A nanobody against a Lactobacillales Tyr recombinase domain-containing protein

We begin with a nanobody that rests all three of its CDR loops against a helix and the neighbouring loops of its target, a Tyr recombinase domain-containing protein from Lactobacillales. Every structure and binding effect here is computed rather than measured.

Our target: MQQVVLPIKDSNVLKEVQDTLLNNFKAGRRNYTIFQVGKATLLRVSDVMGLKLADIFNPDGSIKQNAFIHDRKTGKPNTLYLKPVQTELLLYRQWLLDHKLESAWLIQQNMNSEWLFPSTSRPDRPITEKQFYKIMARVGDLLGINYLGTHTMRKTGAYRVYTQSNYNIGLVMHLLNHSSEAMILTYLGLPGHDEMAGVLFI

Our starting nanobody: EVQLVESGGGLVQPGRSLTLSCAASGFTFSLDIMGWYRQAPGKQRELVAAITSTKTKYADSVKGRFTISRDNAKNSIYLQMNSLRPEDTALYYCAAFRLGATETDYWGQGTQVTVSS

Structure prediction before any mutation:
Amino acid sequence: MQQVVLPIKDSNVLKEVQDTLLNNFKAGRRNYTIFQVGKATLLRVSDVMGLKLADIFNPDGSIKQNAFIHDRKTGKPNTLYLKPVQTELLLYRQWLLDHKLESAWLIQQNMNSEWLFPSTSRPDRPITEKQFYKIMARVGDLLGINYLGTHTMRKTGAYRVYTQSNYNIGLVMHLLNHSSEAMILTYLGLPGHDEMAGVLFI
Amino acid sequence: EVQLVESGGGLVQPGRSLTLSCAASGFTFSLDIMGWYRQAPGKQRELVAAITSTKTKYADSVKGRFTISRDNAKNSIYLQMNSLRPEDTALYYCAAFRLGATETDYWGQGTQVTVSS
Repeated sequence: MQQVVLPIKDSNVLKEVQDTLLNNFKAGRRNYTIFQVGKATLLRVSDVMGLKLADIFNPDGSIKQNAFIHDRKTGKPNTLYLKPVQTELLLYRQWLLDHKLESAWLIQQNMNSEWLFPSTSRPDRPITEKQFYKIMARVGDLLGINYLGTHTMRKTGAYRVYTQSNYNIGLVMHLLNHSSEAMILTYLGLPGHDEMAGVLFI
Repeated sequence: EVQLVESGGGLVQPGRSLTLSCAASGFTFSLDIMGWYRQAPGKQRELVAAITSTKTKYADSVKGRFTISRDNAKNSIYLQMNSLRPEDTALYYCAAFRLGATETDYWGQGTQVTVSS
């Protein structure tokens, strides 16, 4: 039996989810930025959690045009195009600086972190997938939505590529590194399309 | 190498004003947070004021009397100290910090401020 986390297909629901991530948590700017990065880059949750500040930002604080990482699952190199989330990342960097300012002056300066998305309780480590699952579950509870999970950001991003590319399933298969059209359709929450392979070849 | 050079310290009477300056040089990266700390003899170093590009923070003991400012074109910060009191007497240090570094903080040598009649 497969439990399916679904993409957010409705633009109004997407806005509500994103606003809730930003506004209903102490680390709201972090949580919101995780979602925006995952949606834009189509990275797996584990790869989003493993991003480092040095992967994303130049020493002068500007955004790298091409961020080079290695996929945690496959070990293969991956180049990230960060332009769609540049504003969000720059706002997030400033948010981190402002929080470090408060922390660094009131307590020991051992709170420095190399991670793009540090854990609030253990800043020397990234936020975990389990912690982010709890965040997404809380958003679902607040909005009455029962299909949100850690993979929602990637699925939502893939769905938007699919619809905005005039339903180019080959592009989505390439971006997600999948070899099965049927699995992509299930991933995108398009059930009951046993004939989709025939239709897509038209 | 990063250098932070403080200036503007001196001897002043209570109730007077003084402006400290700190100029940063020798860096090829962003100095994300800069600030002023002070240390009186026999006491621990304490925060006075700090600044990012968007936010400032002050110790409670100096709020309303001291103002930190930053001039990015000159890579400098300033501390305007008004209504000085004998308890403000200390060695004042400039400090700088960068996000994500595992390196030590950057510190100046300090400038002495003495408030006495």

We number sequentially along each chain, without an antibody numbering scheme. In CDR1, binder F29 and S30 meet the target loop around P59, and binder D32 forms a salt bridge with target R93. In CDR2, the hydroxyl-bearing T52, S53 and T54 supply hydrogen bonds to a polar patch formed by target Q94 and D98. From CDR3, L99 nestles among target L53, R93, L96 and L97. Each step makes replacements in the best design so far, which we call the incumbent.

1. With E103I/D105Y, predicted binding is stronger. Neither acidic residue had much hold on the target. Now the isoleucine lies against target L53 and S113, while the tyrosine hydrogen-bonds to target K100 and leans on N110. The pose shifts too, and binder R98 gains a hydrogen bond to the backbone of target P59 as binder S30 loses its own. Fuller engagement of CDR3 probably explains the gain, and both replacements enter the incumbent.

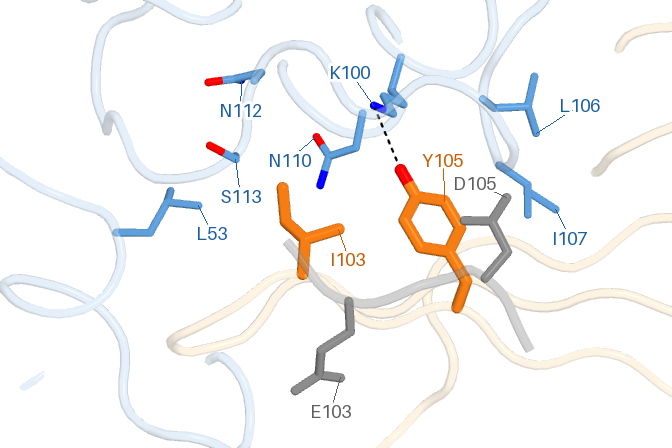
E103I/D105Y, with old side chains in gray, new ones in orange, and target residues including L53, K100, N110 and S113 in blue. These views use one predicted model apiece and draw its polar contacts as dashes; a bond that most other predictions lack is treated as absent in the text.

2. S53R/L99Y is a much poorer predicted binder, so the incumbent stays. The arginine gives up the serine's hydrogen bond to target Q94 and finds no lasting partner. The tyrosine keeps most of the leucine's contacts but loses its packing against target R93. A large ring may fit this site badly, although the missing hydrogen bond could matter as well.

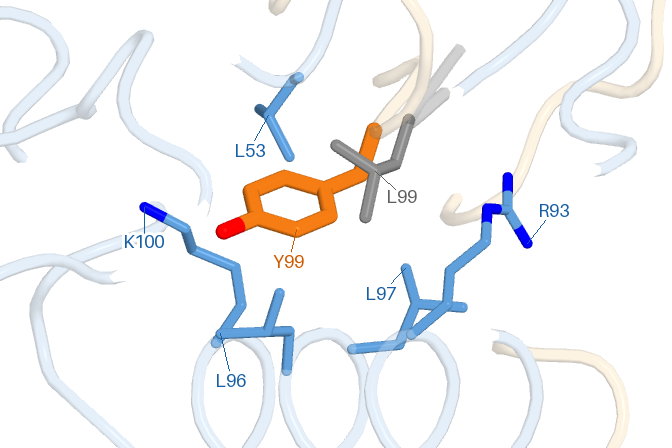
L99Y among target L53, R93, L96 and L97.

3. D32E/I51L leaves predicted affinity about where it was, and we keep neither replacement. The longer glutamate preserves the salt bridge to target R93 but loses contact with target L97, while binder I33 picks up target L101. Binder position 51 only grazes that same leucine with either side chain.

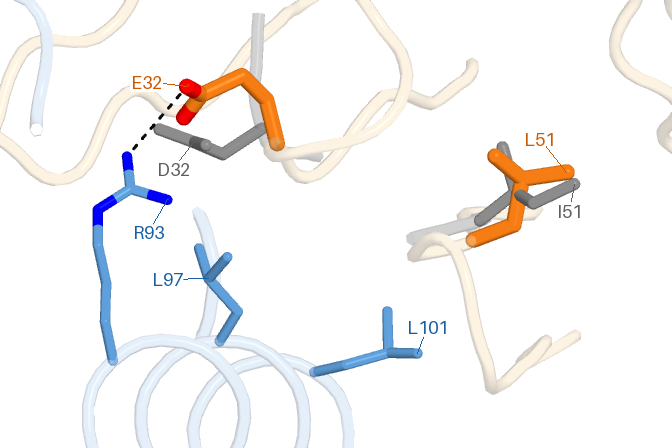
D32E/I51L with target R93, L97 and L101.

4. Next comes F29L/R98F, and predicted affinity increases. At binder position 29, leucine keeps the contact with target D60 and lets go of P59. At binder position 98, the arginine's hydrogen bond to the backbone of target P59 gives way to a ring lying against D60. This loop may favor a broad packing surface over a flexible charged arm, but we cannot separate the two replacements. Both are carried forward.

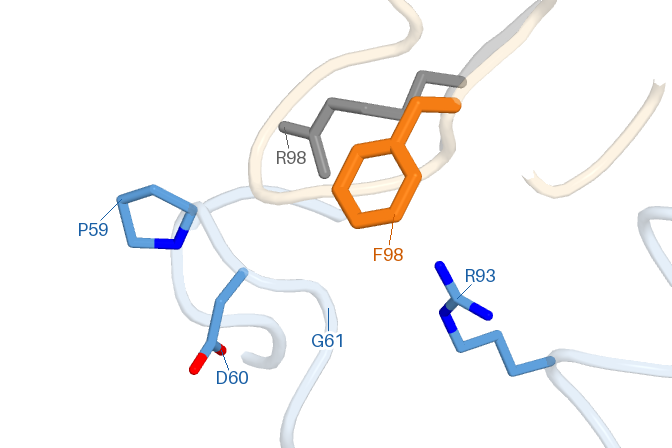
R98F beside target P59, D60, G61 and R93.

5. K57M/L99K is predicted to be severely damaging, and we discard it. The variant has no reliable placement on the target, so we can only reason from the incumbent. There, binder K57 lies along target L101 and hydrogen-bonds to the backbone of E102, a bond that methionine's side chain cannot donate. A lysine at binder position 99 would also bring charge into a leucine-rich site, which is likely to be costly.

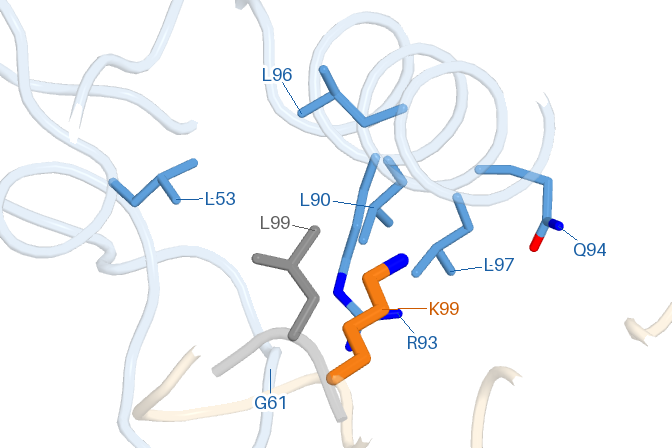
L99K, laid onto the earlier design's pose, among target L53, R93, L96 and L97.

6. For S53P/F98N, predicted binding is far weaker, leaving the incumbent in place. Proline removes the hydrogen bond to target Q94, and asparagine trades packing on target D60 for a bond to the backbone of P59. CDR1 regains some contacts, but binder A101 loses its backbone hydrogen bonds to target A54 and N58. This suggests that CDR3 is less well seated.

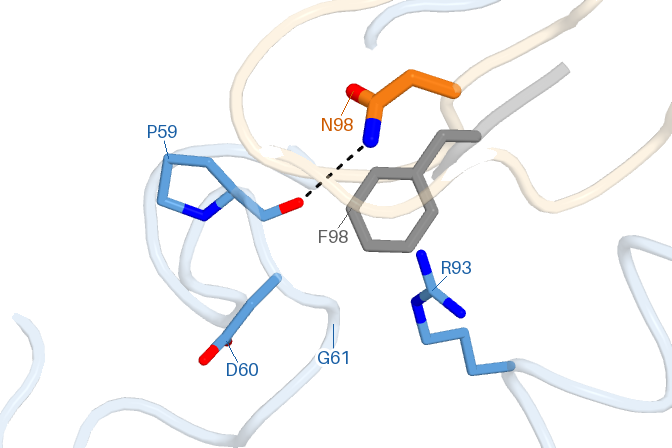
F98N near target P59, D60 and G61.

7. D32E/L99A is expected to be a much weaker binder and is dropped. No trustworthy bound structure emerges. Since D32E was tolerated in step 3, suspicion falls on the alanine, whose methyl group is probably too small to fill the space among target L53, L96 and L97.

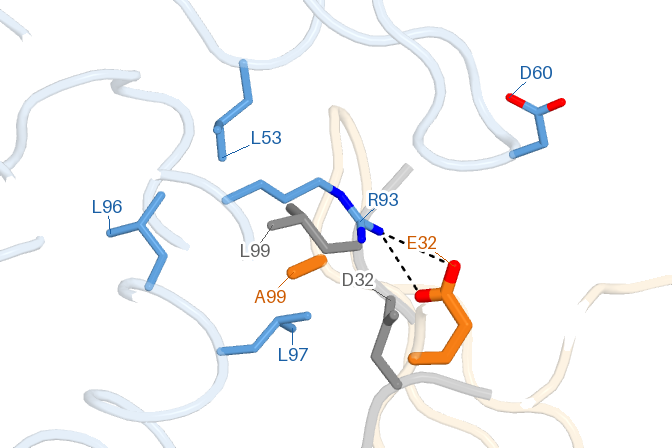
D32E/L99A with target L53, R93, L96 and L97.

8. L29A/T54N is predicted to be tolerated, with no gain to carry forward. Alanine loses the leucine's contact with target D60. Asparagine does much the same work as threonine, resting on target Q94 and hydrogen-bonding to D98, and it adds packing against the latter. Either the lost CDR1 contact matters little or the two effects cancel.

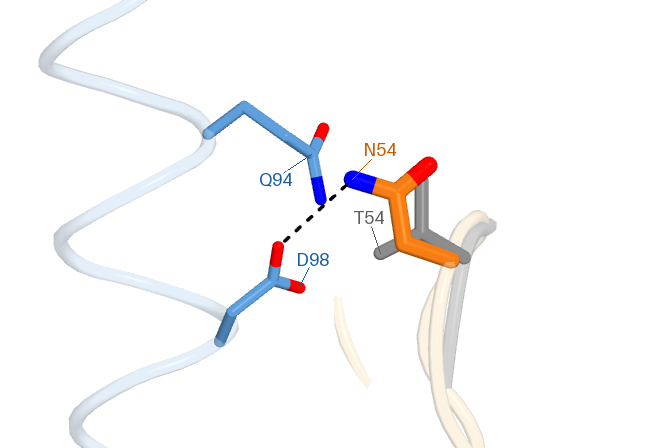
T54N beside target Q94 and D98.

9. With F97H/F98L, predicted affinity decreases sharply, and the incumbent stands. Histidine reaches target K100, where the phenylalanine had no stable contact, but the new leucine fails to hold target D60. Binder A101 again loses its backbone bonds, and binder I103 comes away from target L53. The new contact apparently cannot make up for a loosened CDR3.

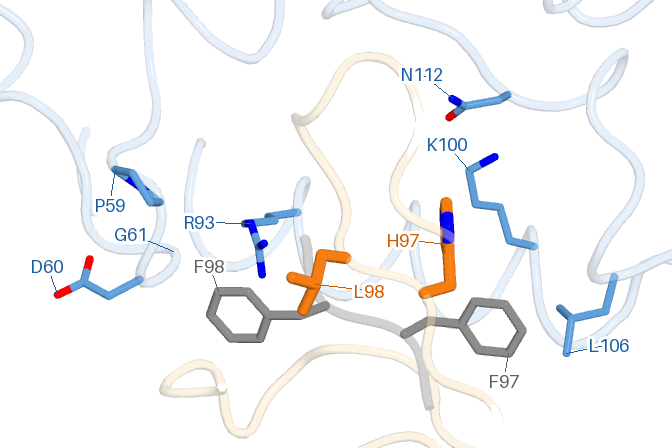
F97H/F98L with target P59, D60 and K100.

10. S53A/Y105R gives a far poorer predicted binder, which we set aside. Alanine has no hydroxyl to offer target Q94. In the incumbent, binder Y105 both packs against and hydrogen-bonds to target K100 and N112, whereas arginine merely brushes the nearby surface. Binder I103 also loses target L53, so either CDR could be responsible.

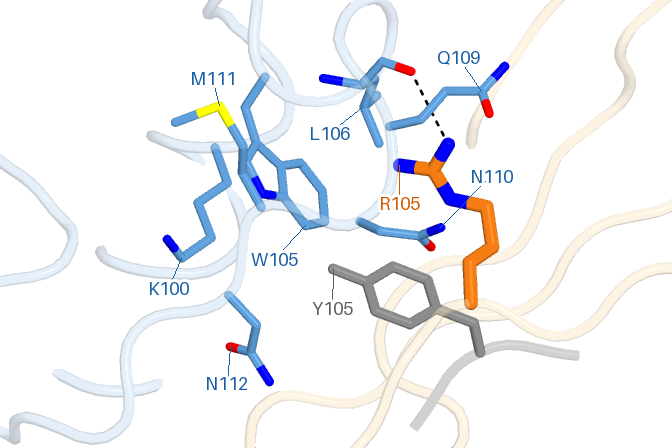
Y105R near target K100, W105, L106, Q109, N110 and N112.

11. T56I/F97L is predicted to be advantageous and becomes the incumbent. Binder position 56 only skims target L101, before and after. The visible change is at binder position 97, where leucine settles against target K100, plausibly along the lysine's hydrocarbon stem. Histidine reached that lysine too in step 9, but this time binder F98 and the other CDR3 contacts are retained. A contribution from the isoleucine remains possible.

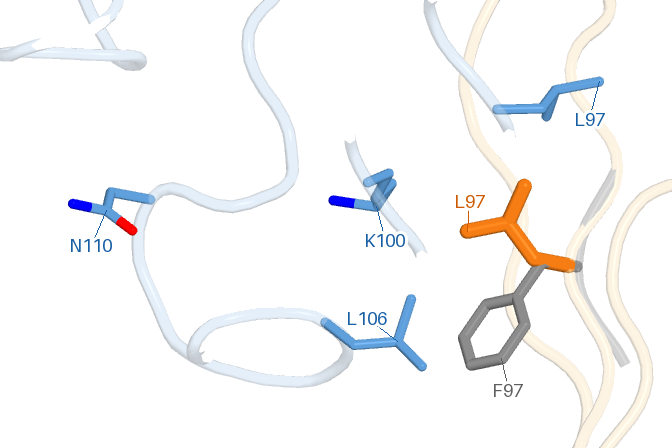
Binder F97L with target L97, K100, L106 and N110.

12. After T54S/Y105D, predicted binding is essentially unchanged, and so is the incumbent. Serine preserves the hydrogen bond to target D98. Aspartate gives up target K100, but it still bonds to N112 and now engages I107 and Q109. Binder framework residue Y37 also gains a bond to the backbone of target I107. These new contacts seem to compensate for the missing ring.

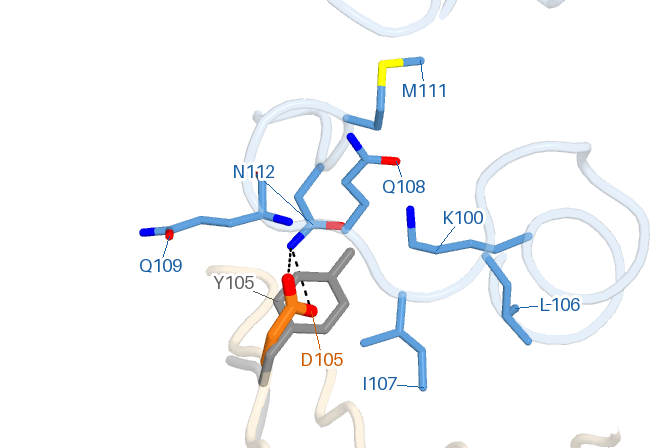
Y105D among target K100, I107, Q109 and N112.

13. T54Y/G100V makes predicted binding much weaker, with no dependable bound arrangement, and is not kept. The incumbent's G100 lies lightly against target F57, N58, P59 and G61, where a branched valine may have no room. Tyrosine may likewise be too large to reproduce the threonine's bond to target D98.

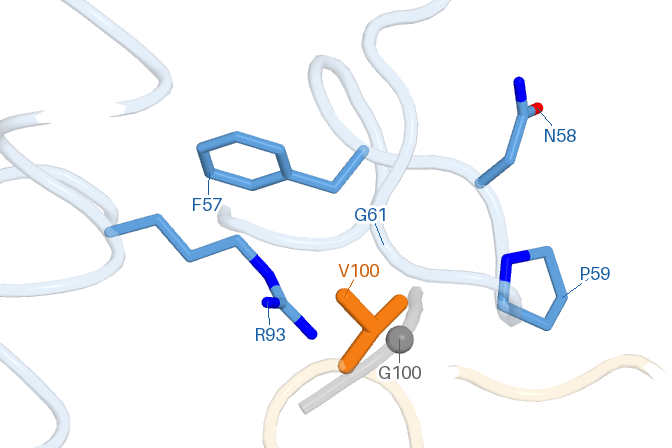
G100V beside target F57, N58, P59 and G61.

14. F98T/G100P is predicted to be highly damaging, so we stay with the incumbent. Threonine loses the ring's contact with target D60, and proline makes only glancing contact with target L53 and A54. Next door, binder A101 loses both its packing and its backbone bond with target A54. Proline's restricted backbone may distort this turn, adding to the loss of the ring.

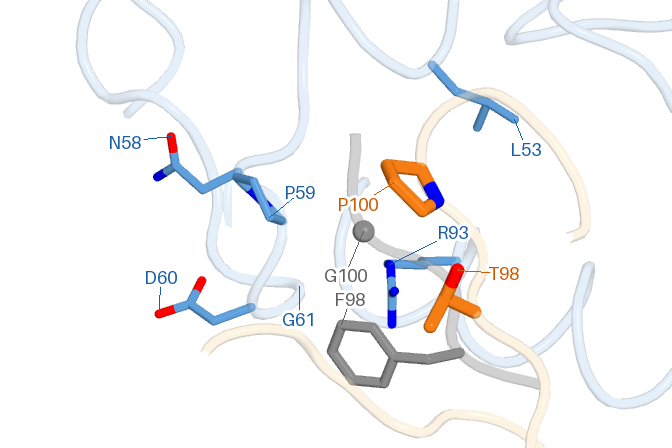
F98T/G100P with target L53, N58, P59 and D60.

15. Predicted affinity decreases steeply with A50V/G100S, and neither is retained. Both side chains actually gain contacts, valine with target L101 and serine with target P59, and binder K55 adds a salt bridge to target E102. Yet binder A101 loses its backbone bond to target N58, and binder Y105 its hydrogen bond to target N112. The contacts do not fully explain so large a drop, though even a small side chain in place of the glycine may displace CDR3.

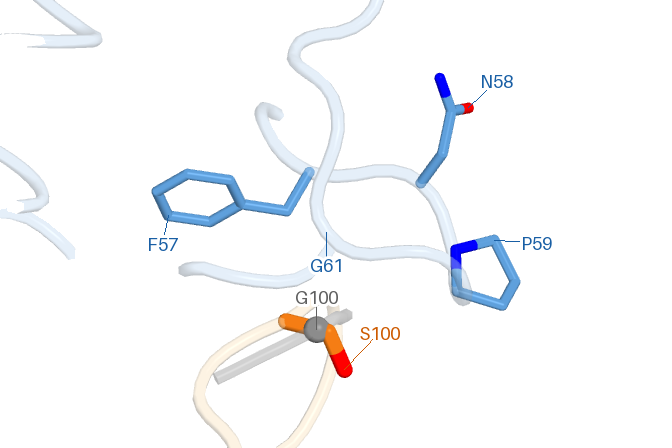
G100S next to target F57, N58, P59 and G61.

16. I103E/T104E is expected to bind about as well as the incumbent, which keeps its place. Glutamate at binder position 103 still packs against target L53 and K100, adding a salt bridge to that lysine and a bond to the backbone of target S113. The cost of stripping water from the charge may offset these gains. Binder position 104 stays unengaged.

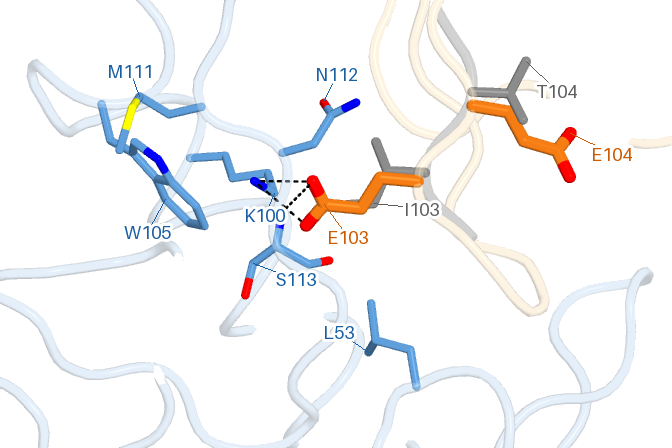
I103E/T104E with target L53, K100 and S113.

17. T52R/L99S is a far poorer predicted binder and is rejected. Arginine forms a salt bridge with target D98 and a hydrogen bond to Q94, but loses the threonine's packing on target L101. Serine hydrogen-bonds to target R93 and still touches L97, while abandoning L53 and L96. The pose shifts, and binder S53 loses its bond to target Q94. New polar contacts seem a poor exchange for the leucine's nonpolar bulk.

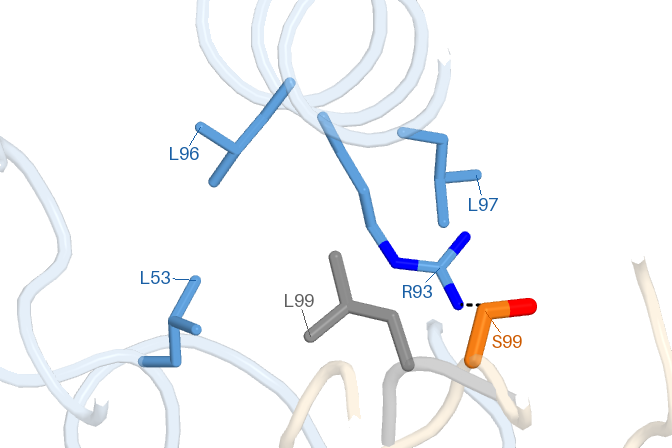
L99S among target L53, R93, L96 and L97.

Our best design is therefore the incumbent from step 11, which carries F29L/T56I/F97L/R98F/E103I/D105Y. Its predicted binding is much stronger than that of the starting nanobody, and its interface is modelled with confidence.

Its sequence: EVQLVESGGGLVQPGRSLTLSCAASGFTLSLDIMGWYRQAPGKQRELVAAITSTKIKYADSVKGRFTISRDNAKNSIYLQMNSLRPEDTALYYCAALFLGATITYYWGQGTQVTVSS

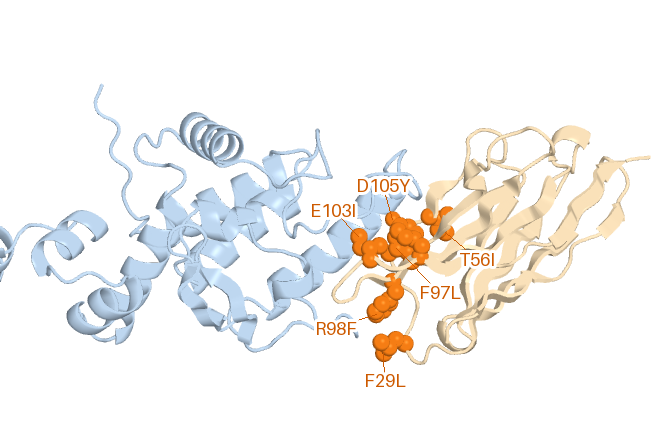
The whole final complex, with the target in pale blue, the binder in pale orange, and side chains that differ from the start as orange spheres.

So what does this target want? Replacements always came in pairs, so our reading of any one position is an inference. The predictions chiefly favor a well-seated CDR3. Binder L99 fills the site among target L53, R93, L96 and L97, binder F98 covers target D60, and binder G100 appears to let the neighbouring A101 pair its backbone with target A54 and N58. Leucine at binder position 97 adds packing on target K100. Binder positions 103 and 105 are more permissive, accepting isoleucine or glutamate and tyrosine or aspartate, respectively, in the later designs.

Around that core, the predictions favor an acid at binder position 32 for target R93, and small hydrogen-bonding side chains at binder positions 52 to 54 for target Q94 and D98. They argue against making binder L99 smaller, charged or aromatic, adding a side chain at G100, removing the F98 ring or the S53 hydroxyl, and placing arginine at 105. Each of those changes comes with a large loss of predicted binding, even when new contacts form elsewhere.